# Side-chain changes in a minibinder against a Brevibacterium cupin

The target was a cupin from Brevibacterium: MSFSIIDVGSELLERAADEPTKLATKRIPSDNAAIVRILIAMRTGAQLSDHPNPGEAVITIHRGAATLTGESGEAIALDSGETADIPQETHRLDADRDTIAVLTLIHRSRLQS

The starting minibinder was: QTFLELYKKDPKNASALAFLYASSYFLENGATDEALEKLRKEMEELGKKVGPEKGRKYFANVRLAHLIYTPN

This is the structural model for those sequences.
């Protein structure tokens, strides 16, 4: 079974326009219980708020552009096809354009048993 | 401890605190639809006190925690 990040993400992006936050999220189906992938659709200007990194996580931009900003103020602009580790500190993701992104992380409870 | 109490102690970090608060709640109670609705109402009530934009912002992090802790 495959999952189309772009097709499903484009549909989610349309739903995001109707949300007060201008963002929508959906879990990507997987038989793997240890790895969580979250599809994130953000309209231009939407912000996913500061929060600590709960474990090992990466963000990948499949379409659009977003800026990942850490607590220190360092910012990484990511275009389509680009990926970055999410900082261990508090961070924020801002959509510079209508954006389809995937957050990949290790489920915390699996790491600690 | 309520989220309002956490907000009052450290409003600058409330967005991150909302995520951690929700994560703890879902670990203790399960990431059910009922649990999510309870926290939605809590963030809505907070929004009435500190600004509806903040309530919505914090609830976005509550939803993210719910997705992370929901079983496959």
């Amino acid at each position: 079974m495959s999952f189309s990040i772009i097709d499903v993400g484009s549909e989610l992006l349309e739903r995001a326009a109707d949300e007060p936050t201008k963002l929508a999220t959906k879990r990507i189906p997987s038989d793997n219980a240890a790895i969580v992938r979250i599809l994130i659709a953000m309209r231009t200007g939407a912000q996913l708020s500061d929060h600590p990194n709960p474990g090992e996580a990466v963000i990948t931009i499949h379409r659009g552009a977003a800026t990942l900003t850490g607590e220190s103020g360092e910012a990484i602009a990511l275009d389509s096809g680009e990926t970055a580790d999410i900082p261990q500190e508090t961070h924020r993701l801002d959509a510079d354009r209508d954006t389809i992104a995937v957050l990949t992380l290790i489920h915390r409870s699996r790491l600690q048993s | 401890q309520t989220f309002l109490e956490l907000y009052k102690k450290d409003p600058k970090n409330a967005s991150a605190l909302a995520f951690l608060y929700a994560s703890s709640y879902f670990l203790e109670n399960g990431a059910t639809d009922e649990a999510l609705e309870k926290l939605r109402k809590e963030m809505e009530e907070l929004g009435k006190k500190v600004g509806p934009e903040k309530g919505r912002k914090y609830f976005a992090n509550v939803r993210l925690a719910h997705l992370i802790y929901t079983p496959n």

All structures and binding outcomes described here were computed rather than measured.

## Candidate 1: N61R

The binder carrying N61R underperformed the starting design in predicted binding. Neither asparagine nor arginine at this helix 4 position gave a reliable model of the complex, so the loss could not be traced to a contact. The starting sequence remained the working design.

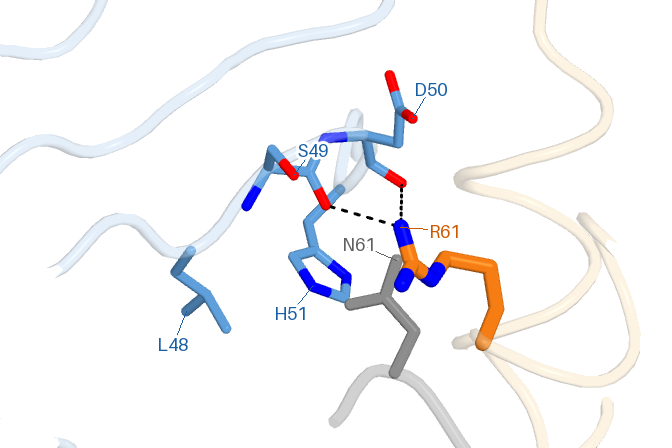
N61R, with the old side chain in gray, the new one in orange and target residues Leu48, Ser49, Asp50 and His51 in blue. The close-ups each come from a single predicted structure, whose polar contacts are dashed; the text goes by what most predictions agree on, which may be fewer bonds.

## Candidate 2: I68E

With I68E, the binder was expected to bind less avidly than the working design. The change put a carboxylate in place of a hydrophobic side chain on helix 4. Burying a charge can be costly, but with neither version reliably placed on the target, that explanation was only a conjecture. Isoleucine stayed.

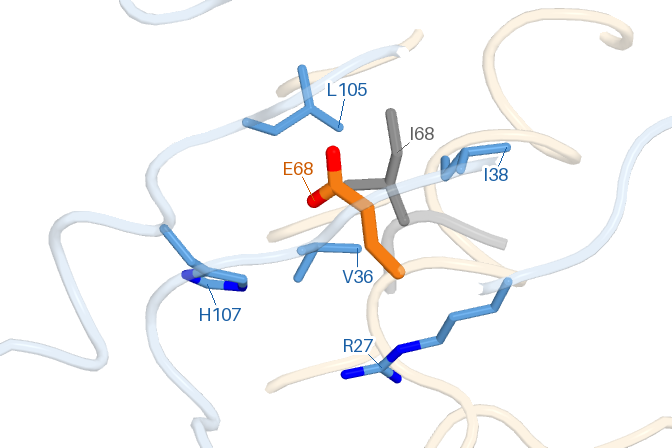
I68E with target residues Arg27, Val36, Ile38, Leu105 and His107.

## Candidate 3: N72Q

The change N72Q had no net effect on predicted binding. It lengthened the side chain of the binder's last residue by one methylene while preserving the amide. The binding geometry remained uncertain, and the change was not kept.

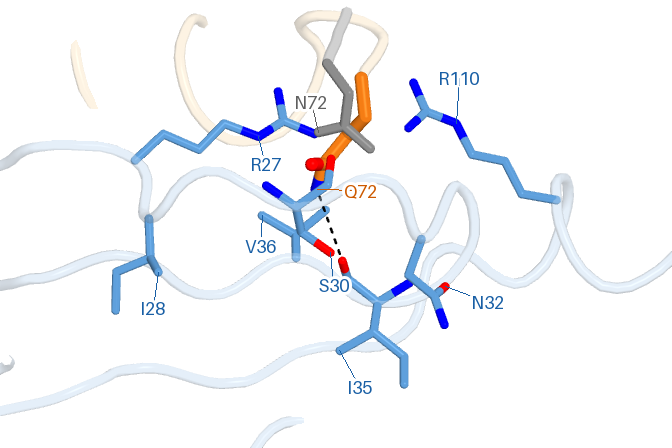
N72Q with target residues including Arg27, Ser30 and Asn32.

## Candidate 4: L20I

The L20I candidate matched the working design in predicted binding. The new isoleucine, on helix 2, rested against target Pro52, whereas the leucine version had no dependable placement. A proline ring suits a hydrophobic partner, but this contact brought no evident advantage, and leucine stayed.

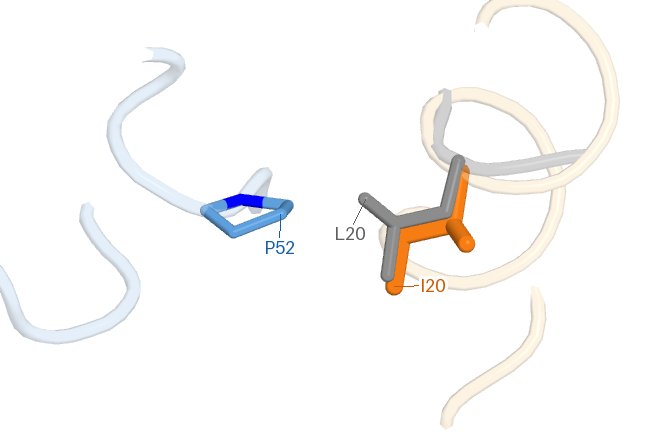
L20I with target Pro52.

## Candidate 5: T70W

The binder with T70W was expected to bind about as avidly as the working design. A large indole replaced a small polar side chain in its terminal loop, but no trustworthy contacts could be assigned to either. Threonine was retained.

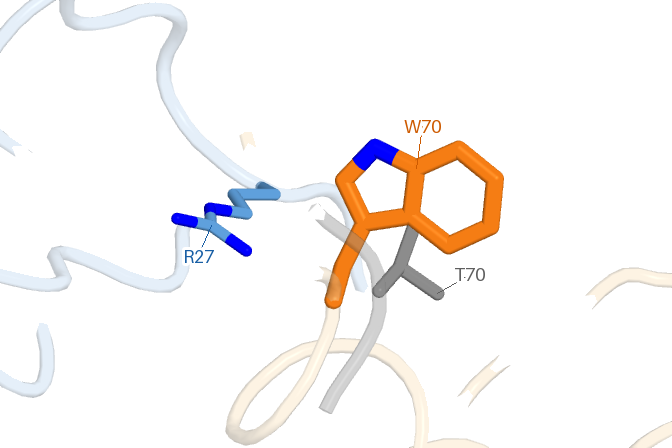
T70W with target Arg27.

## Candidate 6: N61Y

Changing the binder by N61Y left predicted binding much as it was. Tyrosine offered helix 4 an aromatic ring and a hydroxyl in place of an amide, yet the complex remained poorly defined. The change was set aside.

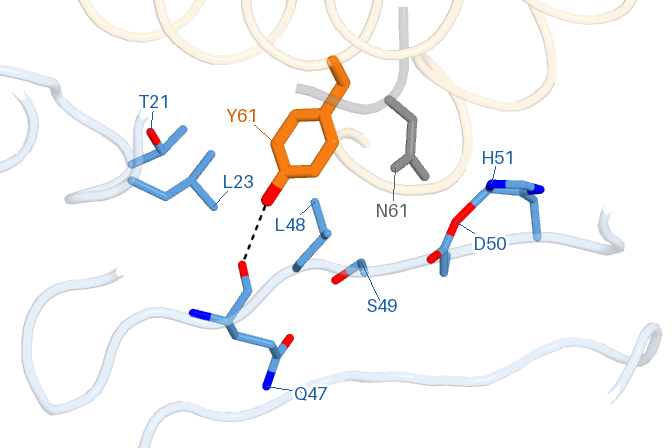
N61Y with target residues including Thr21, Leu23, Leu48 and His51.

## Candidate 7: A16I

The binder carrying A16I fell short of the working design in predicted binding. Isoleucine is bulkier than alanine and branches close to the backbone, which might have suited helix 2 poorly. Neither model was reliable enough to check that inference, and the change was dropped.

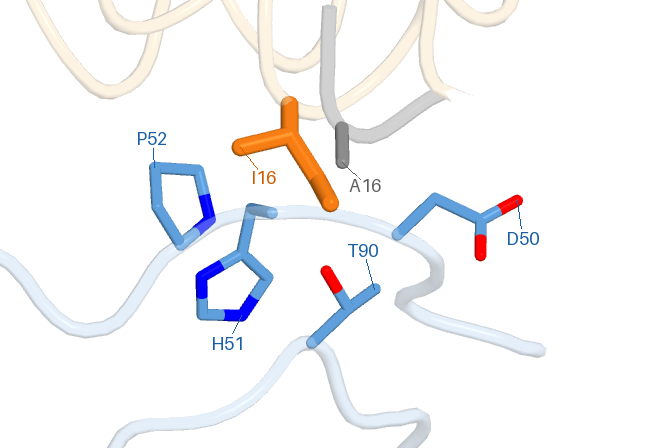
A16I with target residues Asp50, His51, Pro52 and Thr90.

## Candidate 8: N61S

With N61S, the binder was expected to hold the target about as tightly as the working design did. Serine made the position smaller while keeping it polar, and how the two proteins met remained unresolved. The working design was unchanged.

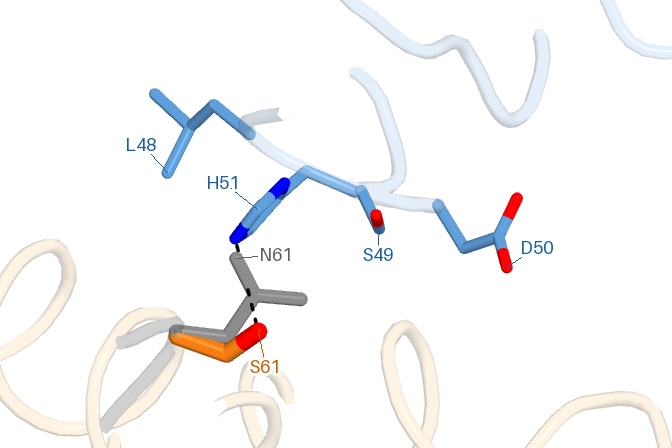
N61S with target residues Leu48, Ser49, Asp50 and His51.

## Candidate 9: N61H

The change N61H made no appreciable difference to computed binding. Histidine, like asparagine, can donate and accept hydrogen bonds, but the models established no partner for either. It was not carried forward.

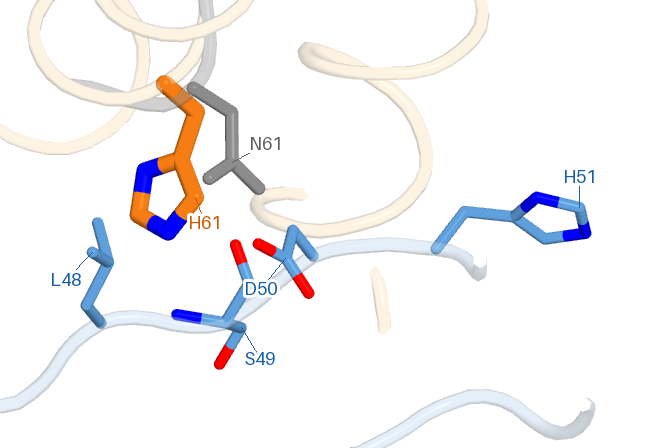
N61H with target residues Leu48 through His51.

## Candidate 10: R56A

The binder carrying R56A outperformed the working design in predicted binding. With arginine at this helix 4 position, the binder had no settled placement. With alanine, the methyl group lay against Pro20 in a target loop.

A small nonpolar group plausibly fitted beside the proline ring more easily than a long, charged one, although the benefit could have come from losing arginine as much as from gaining the contact. R56A entered the working design.

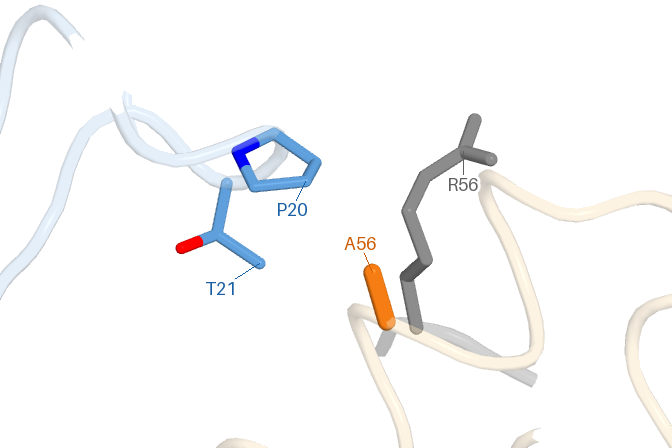
R56A with target residues Pro20 and Thr21.

## Candidate 11: R63K

With R63K added, the binder was expected to bind as avidly as the new working design. On helix 4, the arginine had only grazed target Thr25, and the lysine only grazed target Glu19. Preserving a positive charge at such a marginal position probably disturbed little. Binder Ile68 also gained a contact with target Ile38, without net benefit, and arginine stayed.

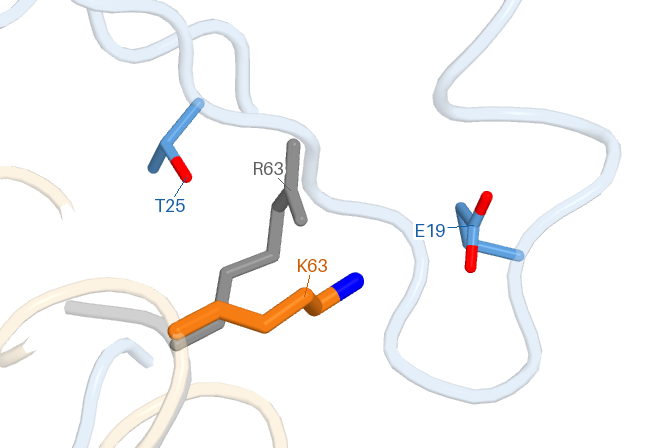
R63K with target residues Glu19 and Thr25.

## Candidate 12: N61L

The binder was changed by N61L, and a large enhancement in predicted binding followed. Asparagine had merely brushed the target stretch from Leu48 to His51, whereas leucine nestled against both Leu48 and His51. On helix 2, binder Ser15 also came to lie against target Asp50 and formed a hydrogen bond to its backbone.

Leucine probably covered the target's aliphatic side chain and histidine ring without the cost of burying a polar group. Arginine, tyrosine, serine and histidine all carry such groups, and none had helped here, though they were tested without R56A and so were not strict comparisons. The working design became R56A+N61L.

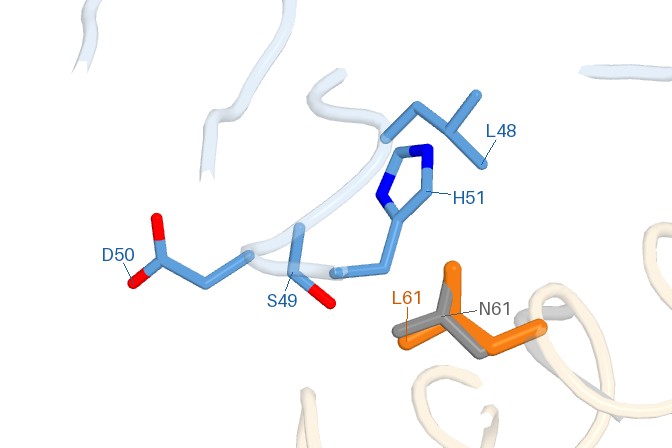
N61L with target residues Leu48, Ser49, Asp50 and His51.

## Candidate 13: L67S

The L67S candidate fell far below the working design in predicted binding. On helix 4, the leucine had lain against Thr25, Lys26 and Ile38 of the target's strands, with a backbone hydrogen bond to target Arg27. Serine still touched Ile38 and formed a hydrogen bond to Thr25, but lost the Lys26 contact and the bond to Arg27.

Elsewhere, binder Leu64 exchanged target Ile38 for Leu48, binder Ala60 met target Thr21, and binder Ile68 gained a backbone hydrogen bond to target Arg27. These shifts suggested that the helix had settled less favorably despite its new contacts. Leucine was retained.

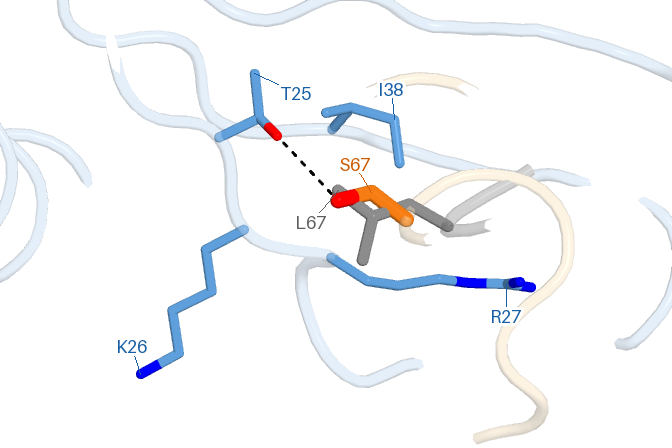
L67S with target residues Thr25, Lys26, Arg27 and Ile38.

## Candidate 14: L67D

The binder with L67D was expected to bind about as avidly as the working design. Like serine, aspartate hydrogen-bonded to target Thr25 and touched Ile38, but it also preserved leucine's contact with target Lys26 and the backbone bond to Arg27. Again, binder Ile68 gained a backbone bond to target Arg27, and binder Leu64 lost target Ile38.

Position 67 therefore did not seem to require a hydrophobic residue. The contacts shared by leucine and aspartate but missing with serine offered a better explanation, perhaps helped by attraction between the carboxylate and the nearby basic target residues. With no gain, the change was not kept.

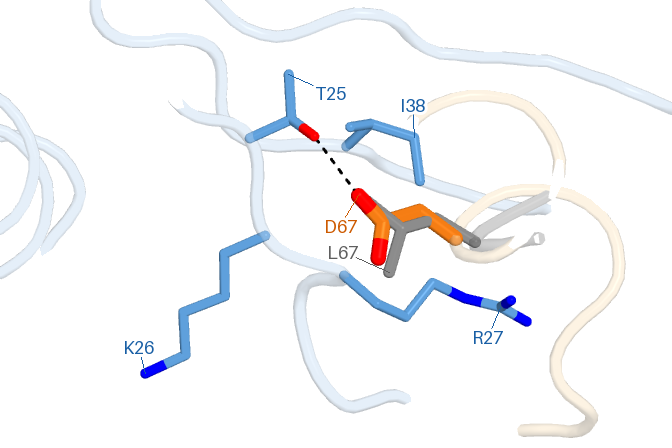
L67D with target residues Thr25, Lys26, Arg27 and Ile38.

## Candidate 15: P71Q

The change P71Q had no net effect on predicted binding. In the binder's terminal loop, proline had skimmed target Arg27, and glutamine made similarly faint contact with Arg27 and Arg110. Binder Asn72 lost its contact with target Ser30 and its hydrogen bond to the backbone of target Asn32, suggesting that those interactions contributed little. Proline stayed.

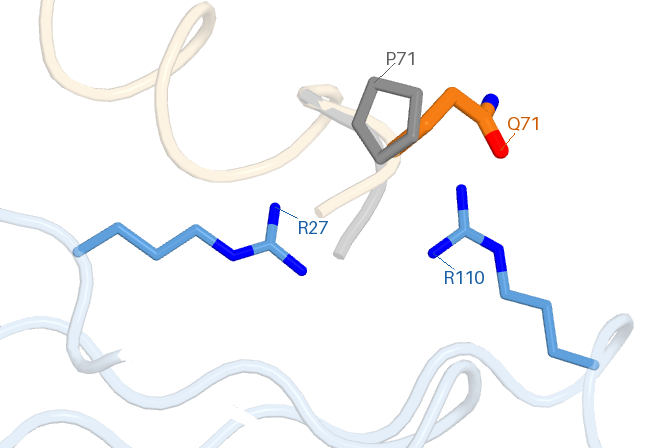
P71Q with target residues Arg27 and Arg110.

## Candidate 16: A16K

The binder carrying A16K surpassed the working design in predicted binding. Alanine and lysine made the same backbone-to-backbone hydrogen bond from helix 2 to target Asp50, so the contacts did not explain the gain.

Longer-range attraction between lysine and that aspartate was one possibility. Isoleucine, which had fared worse in the starting background, offered neither the charge nor the flexibility. A16K joined the working design.

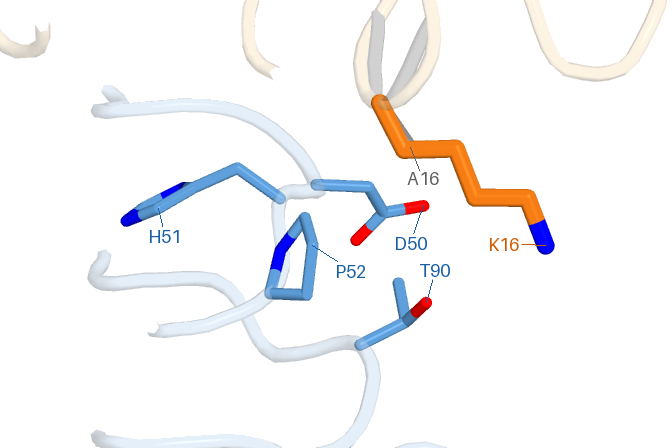
A16K with target residues Asp50, His51, Pro52 and Thr90.

## Candidate 17: L64I

With L64I, the binder was expected to bind far less avidly than the working design. The leucine on helix 4 had bridged target Ile38 and His51. Isoleucine kept Ile38 and reached target Thr25 and Leu48, but lost His51.

Because the two side chains have the same size and similar hydrophobicity, shape was the likely cause: moving the branch toward the backbone may have spoiled the fit around the histidine. Leucine was retained.

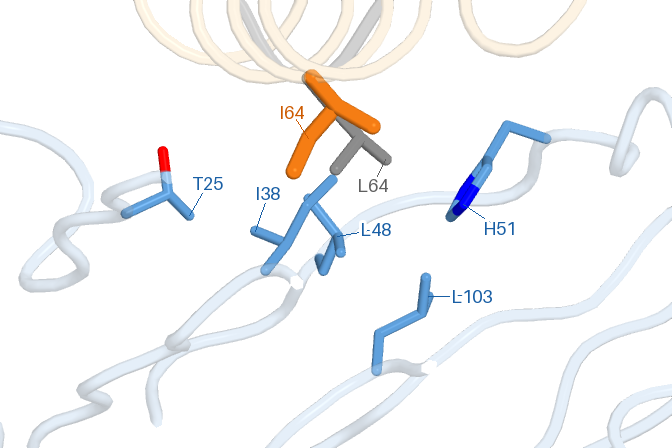
L64I with target residues Thr25, Ile38, Leu48, His51 and Leu103.

## A16K+R56A+N61L

The best design overall carried A16K+R56A+N61L. It far exceeded the starting design in predicted binding, and its interface was modelled with confidence.

Its sequence was: QTFLELYKKDPKNASKLAFLYASSYFLENGATDEALEKLRKEMEELGKKVGPEKGAKYFALVRLAHLIYTPN

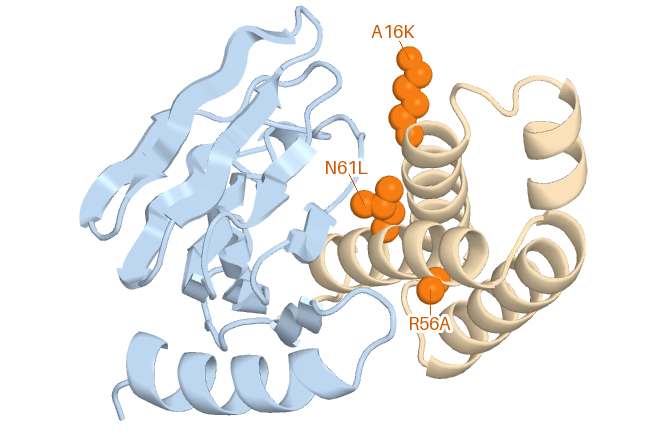
The whole final complex, with the target in pale blue, the binder in pale orange and the side chains changed by A16K+R56A+N61L as orange spheres.

## What the predictions favored against this target

The predictions favored closely fitted nonpolar side chains along binder helix 4: a small alanine at 56 against target Pro20, leucine at 61 against target Leu48 and His51, and leucine at 64 spanning target Ile38 and His51. Binder position 67 accepted leucine or aspartate, both of which reached target Lys26 and kept the backbone bond to Arg27. Further along, binder Ile68 rested on target Leu105.

On binder helix 2, lysine was preferred at 16, where the backbone bonded to target Asp50, while Ser15 hydrogen-bonded to target Ser49 and the Asp50 backbone. Either leucine or isoleucine at binder position 20 could meet target Pro52. Binder Phe19 covered target His51, Pro52 and Pro54, and binder Tyr69 lay against target Pro54 and His107, although neither aromatic residue was varied. The changes tried at binder positions 63 and 70 to 72 made little difference.

The predictions most strongly disfavored isoleucine at binder position 64 and serine at 67. In the starting background, they also disfavored arginine at 56 or 61, isoleucine at 16 and glutamate at 68. Overall, they favored side chains shaped to their particular patch of target, and chemical similarity alone was an unreliable guide.